Our target was a bacteriophage tail assembly chaperone, or possibly one domain of it. The site was a largely helical surface, where tryptophans, methionines and a phenylalanine lay among charged and polar side chains.

The target's sequence was: MSLSKDQIFAAEDTGLLKVHVPEWNGDVYIRVMSVGERDAYENEWQRKKDTGVDDFRTKFLVRCLVDENGVRLFDNGDVAKLATKSARVMNRLWMAAMEHNSLSDTSIEELAKNSDPGPQAGHS

We started from this minibinder of 63 residues: DSERETIVRLEIKSFIEPAASNGDSDYLEQFRELEKITDADELIRKAYALLREYLKFVRERRQ

Predicted complex (target, then binder):
């Protein structure tokens, strides 16, 4: 069945990932950034060649960590304070957020096409 | 291209400390080898493959 414009805009095509954080005695949720949000985030880094990774992970998380209703928990002003949290917990959340947001799904498919062709061209 | 290469290099660097902290030595070594690749197309291809594999490995360990 062909989708209409209105059906496409009304459809929810992403979900929240619930992550239990025992260290904080509770749960947080990870949302998927929209195409526009992801592009804006990536554009911030195009000109920051001398910026270390210390901000990269935390700034990604600020955009993705939400409550059960999908409302952001943090804004950019919270990055420094979040950077004081346990590295173990923050890294676990970072990895979950990267996976849930899918690292360039199109790029992954293109990279898979370029996989080693293997030895199928042997003599045979 | 150079824009995607920049993001990919930041993503690789972002996994070095976590992999070390988790004790995932084989993955850590692979991330460090990726940092040495200068060809953008090779880097991007190998980086996404490794990141996908590592994230799956970490997820399955979490249960």
């Amino acid at each position: 069945m062909s989708l209409s414009k209105d059906q496409i805009f009304a459809a929810e095509d992403t979900g929240l990932l619930k992550v239990h954080v025992p260290e904080w005695n509770g749960d947080v949720y990870i949302r998927v950034m929209s195409v526009g949000e992801r592009d804006a985030y990536e554009n911030e880094w195009q000109r920051k060649k001398d910026t270390g990774v210390d901000d990269f992970r935390t700034k990604f998380l600020v955009r993705c960590l939400v409550d059960e209703n999908g409302v952001r928990l943090f804004d950019n002003g919270d990055v420094a304070k979040l950077a004081t949290k346990s590295a173990r917990v923050m890294n676990r959340l970072w990895m979950a957020a990267m996976e849930h947001n899918s690292l360039s799904d199109t790029s992954i498919e293109e990279l898979a096409k370029n996989s080693d062709p293997g030895p199928q061209a042997g003599h045979s | 291209d150079s824009e995607r290469e920049t993001i990919v290099r930041l993503e690789i660097k972002s996994f070095i400390e976590p992999a070390a902290s988790n004790g995932d030595s084989d993955y850590l070594e692979q991330f460090r080898e990726l940092e040495k690749i200068t060809d953008a197309d090779e880097l991007i291809r190998k980086a996404y493959a490794l990141l996908r594999e590592y994230l799956k490995f970490v997820r399955e360990r979490r249960q």

Every structure and outcome here was a computational estimate, and no binding was measured.

The binder faced the target with its first and third helices. Each mutant was made from the best design up to that point, which I'll call the parent, and was compared with it. The mutations were always in the binder.

Let's begin with L55I, in the third helix, where the leucine rested against the target's Met95, Met98 and Glu99. This mutant ranked far lower than the parent, and it could not be placed on the target with confidence. Isoleucine has the same atoms as leucine but branches closer to the backbone, and that shape may have fitted poorly among the neighbors it had in this parent.

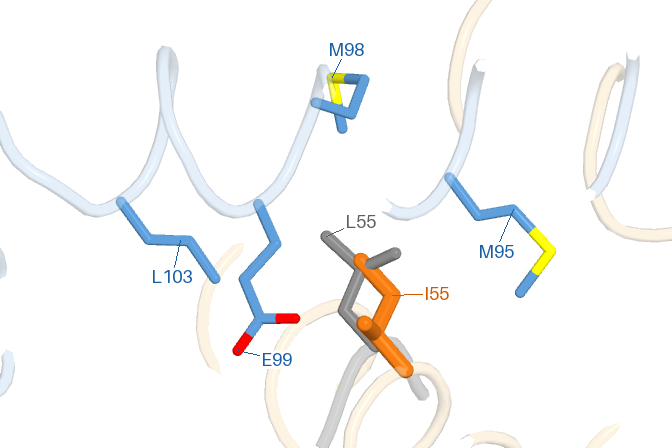
L55I is shown with the old side chain in gray, the new one in orange, and the target's Met95, Met98, Glu99 and Leu103 in blue. Dashes in these pictures mark polar contacts in a single prediction; a bond that most other predictions lack is treated as absent in the text.

Over in the first helix, F15P replaced a phenylalanine that lay against the target's Trp94, Met95 and Met98. It was predicted to be very harmful, and no reliable complex emerged. Proline removes both the aromatic ring and a backbone hydrogen bond donor, so it probably disturbed the helix as well as the hydrophobic packing.

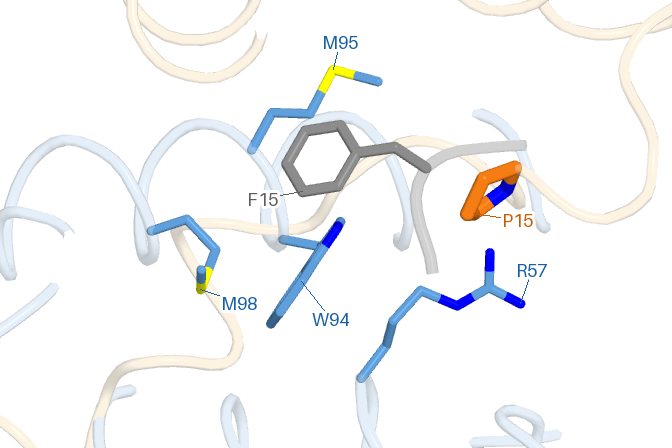
F15P is laid onto the parent's pose, beside the target's Arg57, Trp94, Met95 and Met98.

At the same position, F15Y added a hydroxyl to the ring that met the target's tryptophan and methionines. The mutant ranked far lower, with its placement uncertain. My reading is that this nonpolar patch offered the hydroxyl neither room nor a hydrogen bonding partner. Taken with the proline, this suggested a preference for a large, wholly nonpolar side chain.

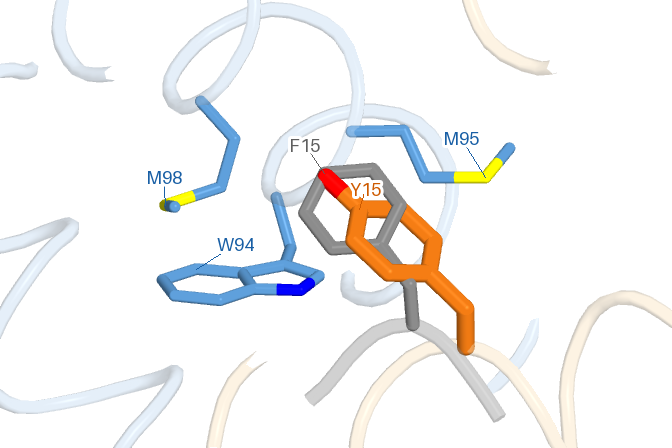
F15Y is shown with the target's Trp94, Met95 and Met98.

Then came a pair in the first helix, I7M and L10K. The binder's Ile7 touched the target's Glu42 and Trp45, and its Leu10 touched the target's Trp45 and Phe56. Together the mutations were predicted to diminish binding sharply, leaving no dependable contacts to inspect. Burying a lysine's charge beside those rings could have been costly, as could ordering a flexible methionine, but the two effects could not be separated.

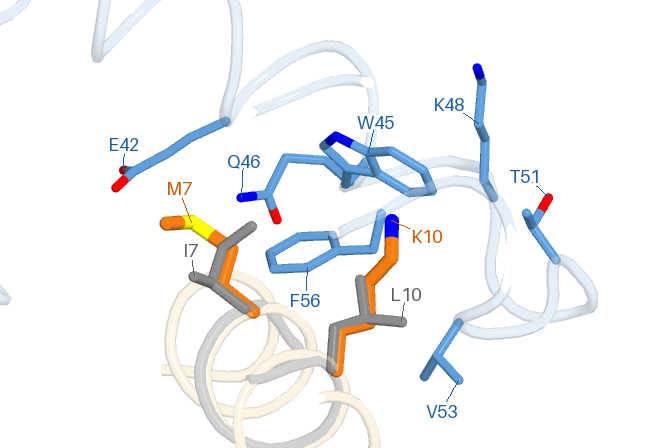
I7M and L10K are laid onto the parent's pose, near the target's Glu42, Trp45, Val53 and Phe56.

E3R reversed a charge near the start of the first helix. The glutamate had leaned on the target's Gln46 and shared a backbone hydrogen bond with it. This mutant ranked higher and became the parent. Arg3 kept both interactions and added a hydrogen bond to the target's Asn43. Its long reach probably helped, and a positive charge may also have suited a stretch of the target carrying Asp39 and Glu42.

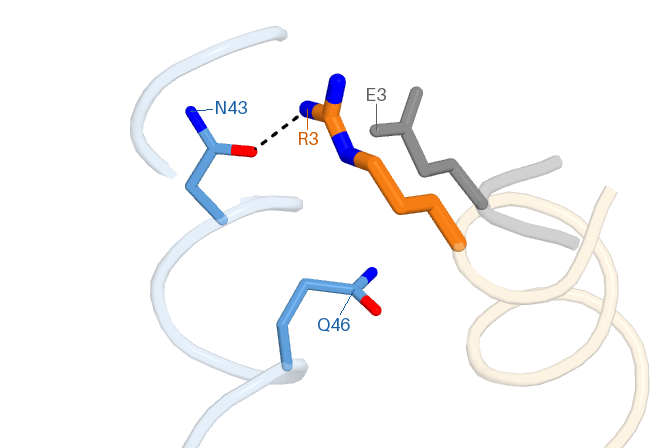
E3R is shown with the target's Asn43 and Gln46.

With E3R in place, L10F put an aromatic ring where the leucine met the target's Trp45 and Phe56. It was predicted to be strongly harmful. Yet the phenylalanine touched those same residues, so the contacts alone did not explain the drop. Perhaps the larger, more rigid side chain fitted less comfortably against the target's rings.

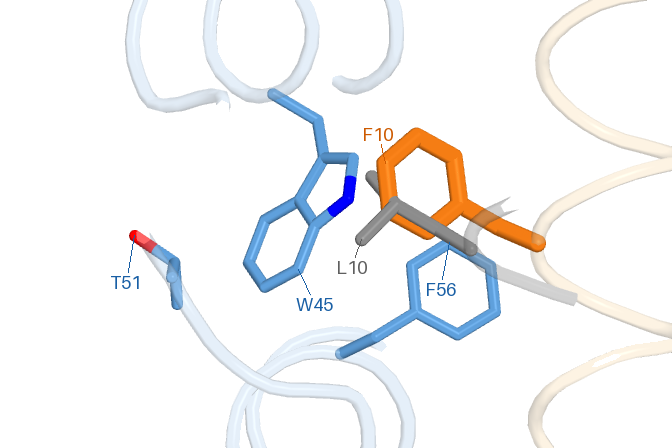
L10F is shown with the target's Trp45, Thr51 and Phe56.

R4E and F15E introduced two glutamates into the first helix. The arginine had formed a salt bridge with the target's Glu42, while the phenylalanine covered the target's Trp94 and Met95. The pair ranked far below the parent, and the model gave no trustworthy bound arrangement. Either mutation could have been responsible, since one would set like charges side by side and the other would put a charge on a hydrophobic surface.

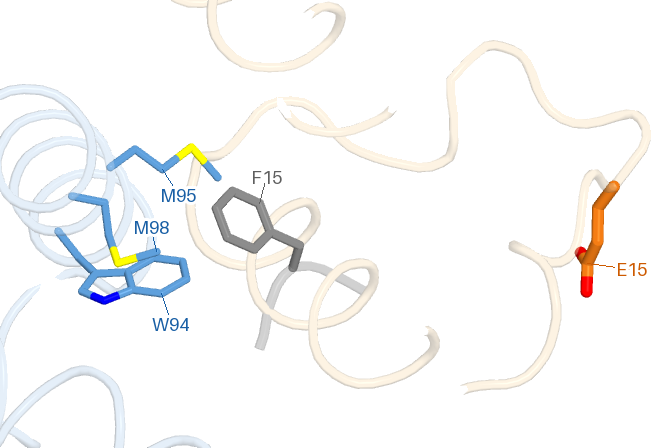
F15E is laid onto the parent's pose, beside the target's Trp94, Met95 and Met98.

L10T and R59H involved both contact helices. Leu10 sat against the target's Trp45 and Phe56, and Arg59, in the binder's third helix, lay along the target's Glu99 in a salt bridge. Predicted binding was greatly diminished, and the binder's position was unresolved. Threonine is smaller and more polar than leucine, while histidine is shorter than arginine and mostly neutral, so packing, charge pairing or both may have suffered.

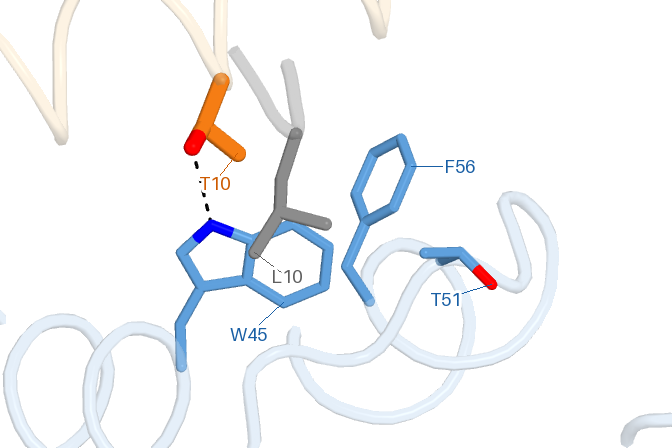
L10T is shown with the target's Trp45, Thr51 and Phe56.

Next, R4Y was combined with Y48W. The arginine was the salt bridge partner of the target's Glu42, and the tyrosine, in the third helix, touched the target's Ser104. This mutant ranked much lower and yielded no convincing complex. A tyrosine at position 4 could not supply the positive charge, and tryptophan may have been too bulky at 48, though neither mutation was tested alone.

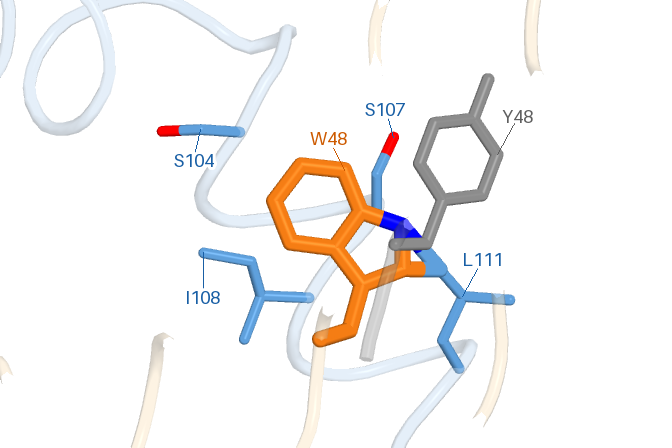
Y48W is shown with the target's Ser104, Ser107, Ile108 and Leu111.

S14Y changed a serine in the first helix that nestled against the target's Arg57 and Trp94, with a backbone hydrogen bond to that arginine. The mutation was predicted to be very harmful. There was no reliable structure to read, but I suspect the helix ran too close to the target here to accommodate a tyrosine ring.

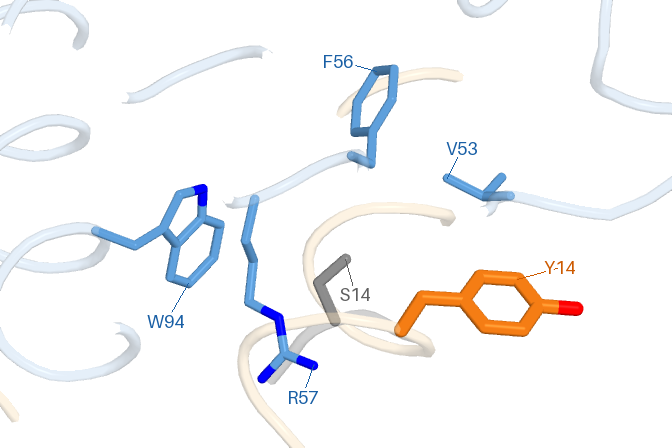
S14Y is shown with the target's Val53, Phe56, Arg57 and Trp94.

Back in the third helix, Y54F came with K56Q. The tyrosine contacted the target's Met95, whereas the lysine only grazed the target's Glu99. The mutant ranked far lower, and how it would sit on the target was unclear. Losing a hydroxyl, or a positive charge near a glutamate, might have mattered, but the parent's contacts did not account for so large an effect.

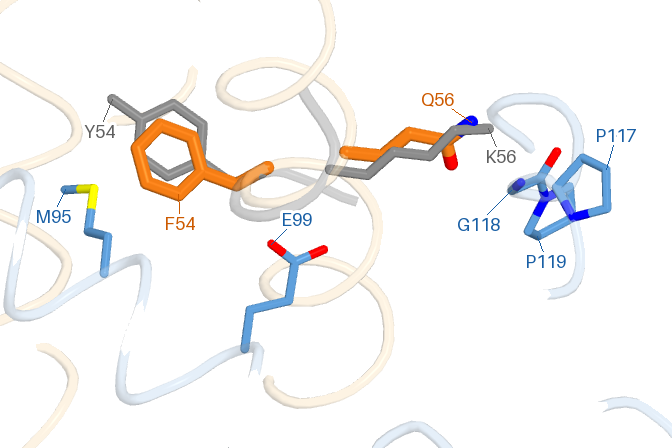
Y54F and K56Q are laid onto the parent's pose, with target residues including Met95 and Glu99.

K56Y changed that lysine alone, at the fringe of the interface by the target's Glu99. It ranked lower, although the drop was more moderate. The tyrosine reached the target's Leu103, but the binder shifted, and its Arg62 came away from the target's Arg92. The new contact apparently did not make up for the rearrangement or the missing charge.

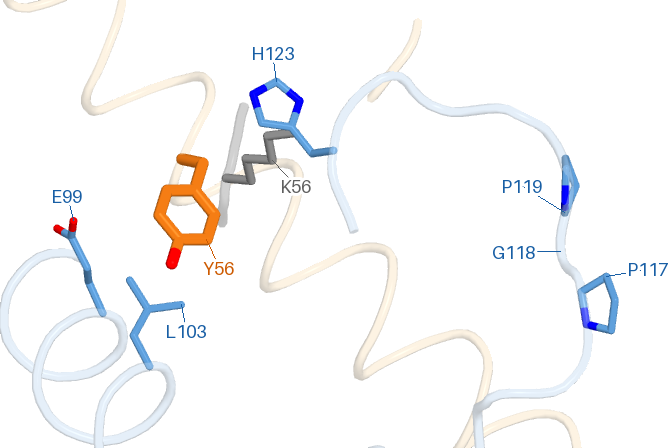
K56Y is shown with target residues including Glu99 and Leu103.

Y27H and Y48F replaced two tyrosines. Tyr27, in the binder's second helix, had no consistent contact with the target, while Tyr48 touched the target's Ser104. The pair was predicted to diminish binding substantially. Neither new side chain engaged the target steadily, the binder moved, and its Arg4 lost the salt bridge to the target's Glu42. The cause could have been the lost contact at 48, or an effect of His27 on the binder's own fold.

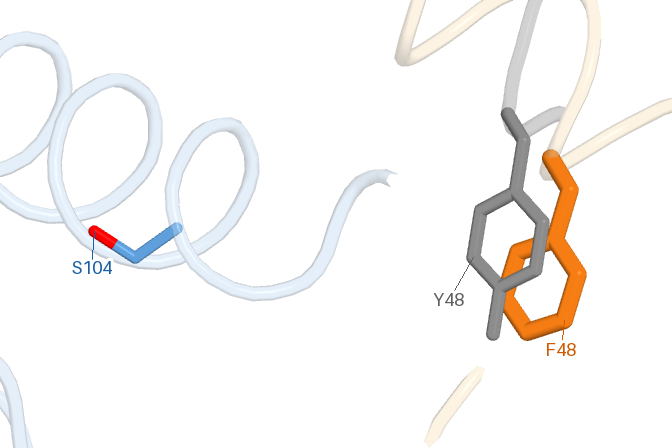
Y48F is shown with the target's Ser104.

The parent still carried only E3R when L51F was tried, at a leucine in the third helix that made no lasting contact with the target. This mutant ranked far higher and became the new parent. Phe51 reached the target's Met98, probably filling space that leucine had left open, and aromatic rings generally pack well against methionine. That seemed to outweigh some losses, as the binder's Leu55, Val58 and Arg62 parted from the target's Met98, Met95 and Arg92, respectively.

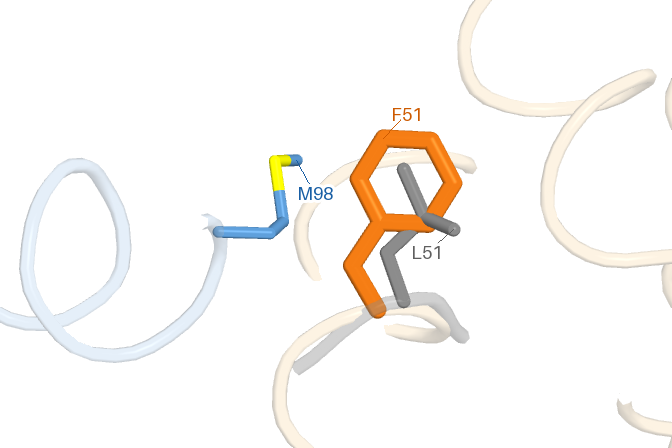
L51F is shown with the target's Met98.

On that background, T6G replaced a threonine in the first helix that rested on the target's Gln46. It was predicted to be highly harmful. Glycine made no steady contact with the target, and because it also favors helices poorly, it may have loosened this end of the binder.

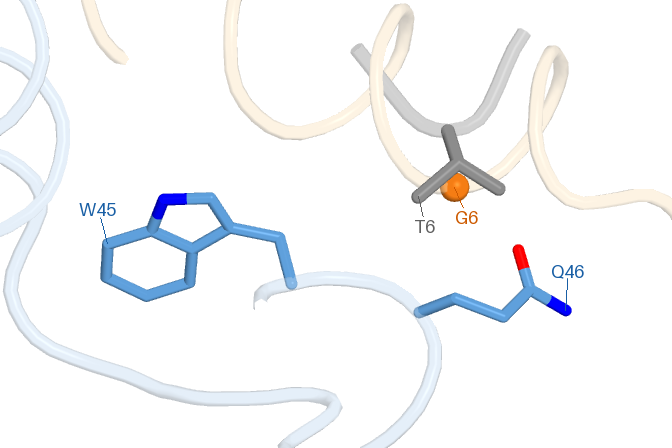
T6G is shown with the target's Trp45 and Gln46.

Further along that helix was E11A. The glutamate formed a salt bridge with the target's Arg38 and lay against its Phe56 and Met98. The mutant ranked far lower. Alanine kept only the Phe56 contact, and the binder settled differently. Its Arg3 now touched the target's Glu42 but lost the backbone hydrogen bond to Gln46, while its Lys13 and Phe15 left the target's Val53 and Met98, respectively. The glutamate's length, and perhaps its charge, had apparently helped to position the whole helix.

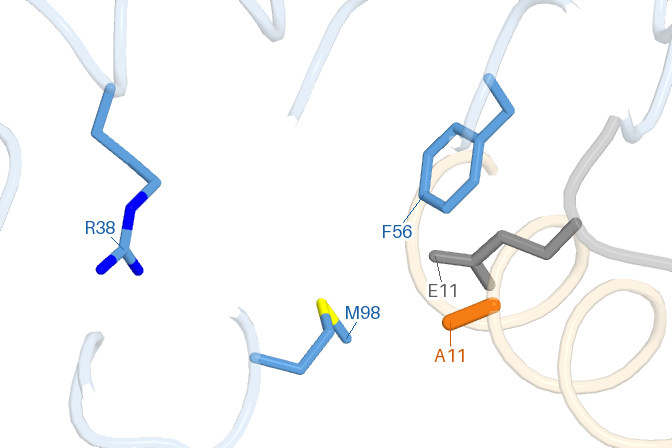
E11A is shown with the target's Arg38, Phe56 and Met98.

P18I was then paired with L55I. The proline, in the first helix, touched the target's Asn91, and the leucine by now touched the target's Met95 and Glu99. The combination was predicted to boost binding, and both mutations were kept. Ile18 spread across the target's Asn91, Trp94 and Met95, while Ile55 retained the leucine's partners.

Elsewhere, the binder's Thr6 gained a hydrogen bond to the target's Gln46 and a contact with Lys49, and its Leu10 reached the target's Val53. In exchange, its Ile7 left the target's Trp45, its Glu11 lost the salt bridge to the target's Arg38, and its Ser14 lost the backbone hydrogen bond to the target's Arg57.

You'll remember that L55I alone ranked far lower at the start. Here, broader hydrophobic packing and a more regular helix at position 18 may have offset its cost, or Phe51 may have changed what fitted at 55. Without P18I on its own, neither mutation could be given the credit.

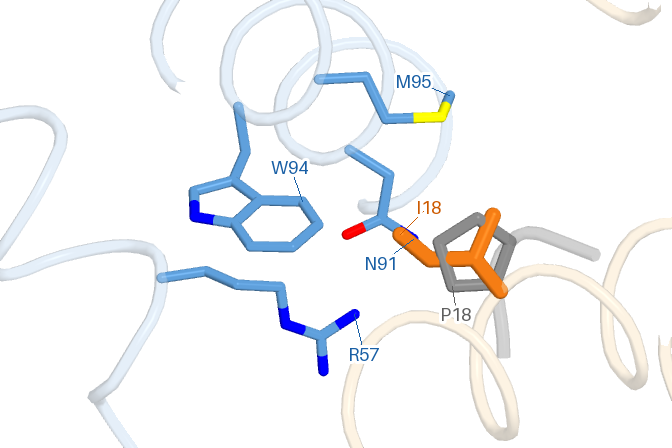
P18I is shown with the target's Arg57, Asn91, Trp94 and Met95.

That mutant was the best of the series. It carried E3R, P18I, L51F and L55I, ranked far higher than the starting design, and had a confidently predicted interface.

Its sequence was: DSRRETIVRLEIKSFIEIAASNGDSDYLEQFRELEKITDADELIRKAYALFREYIKFVRERRQ

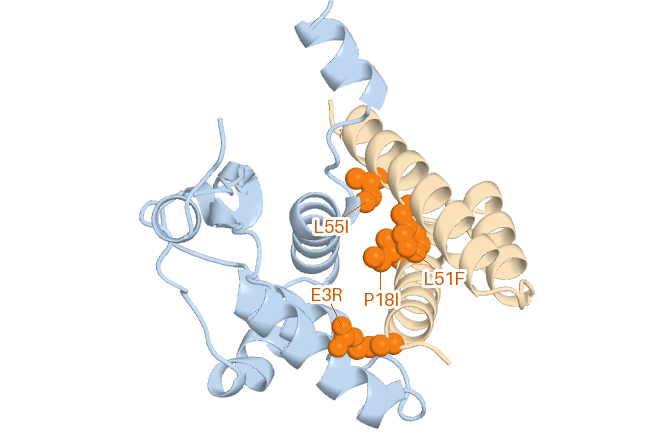
The whole final complex is shown with the target in pale blue, the binder in pale orange, and the side chains that differ from the start as orange spheres.

So what did this target want from a binder? The predictions favored hydrophobic cover for its Trp94, Met95 and Met98, supplied by phenylalanines at binder positions 15 and 51 and by isoleucines, introduced together, at 18 and 55. Around the target's Trp45 and Phe56, they favored the binder's aliphatic Ile7 and Leu10. Along the same helix, they preferred threonine to glycine at 6, glutamate to alanine at 11, and a small serine to tyrosine at 14.

At the edges, the favored design met acidic groups with positive charge. Its Arg3 paired with the target's Asp39 and Glu42 and hydrogen bonded to Asn43, while its Arg4 and Arg59 paired with the target's Glu42 and Glu99, respectively. Those last two arginines, like the binder's Tyr48 and Tyr54, were changed only in double mutants, so the case for keeping each was less direct.

The predictions argued against proline, a hydroxyl or probably a charge at 15, against aromatic rings at 10, 14 and 56, and against L55I alone in the starting design. An added ring was favored only at 51, where the old side chain had fallen short of a hydrophobic partner on the target.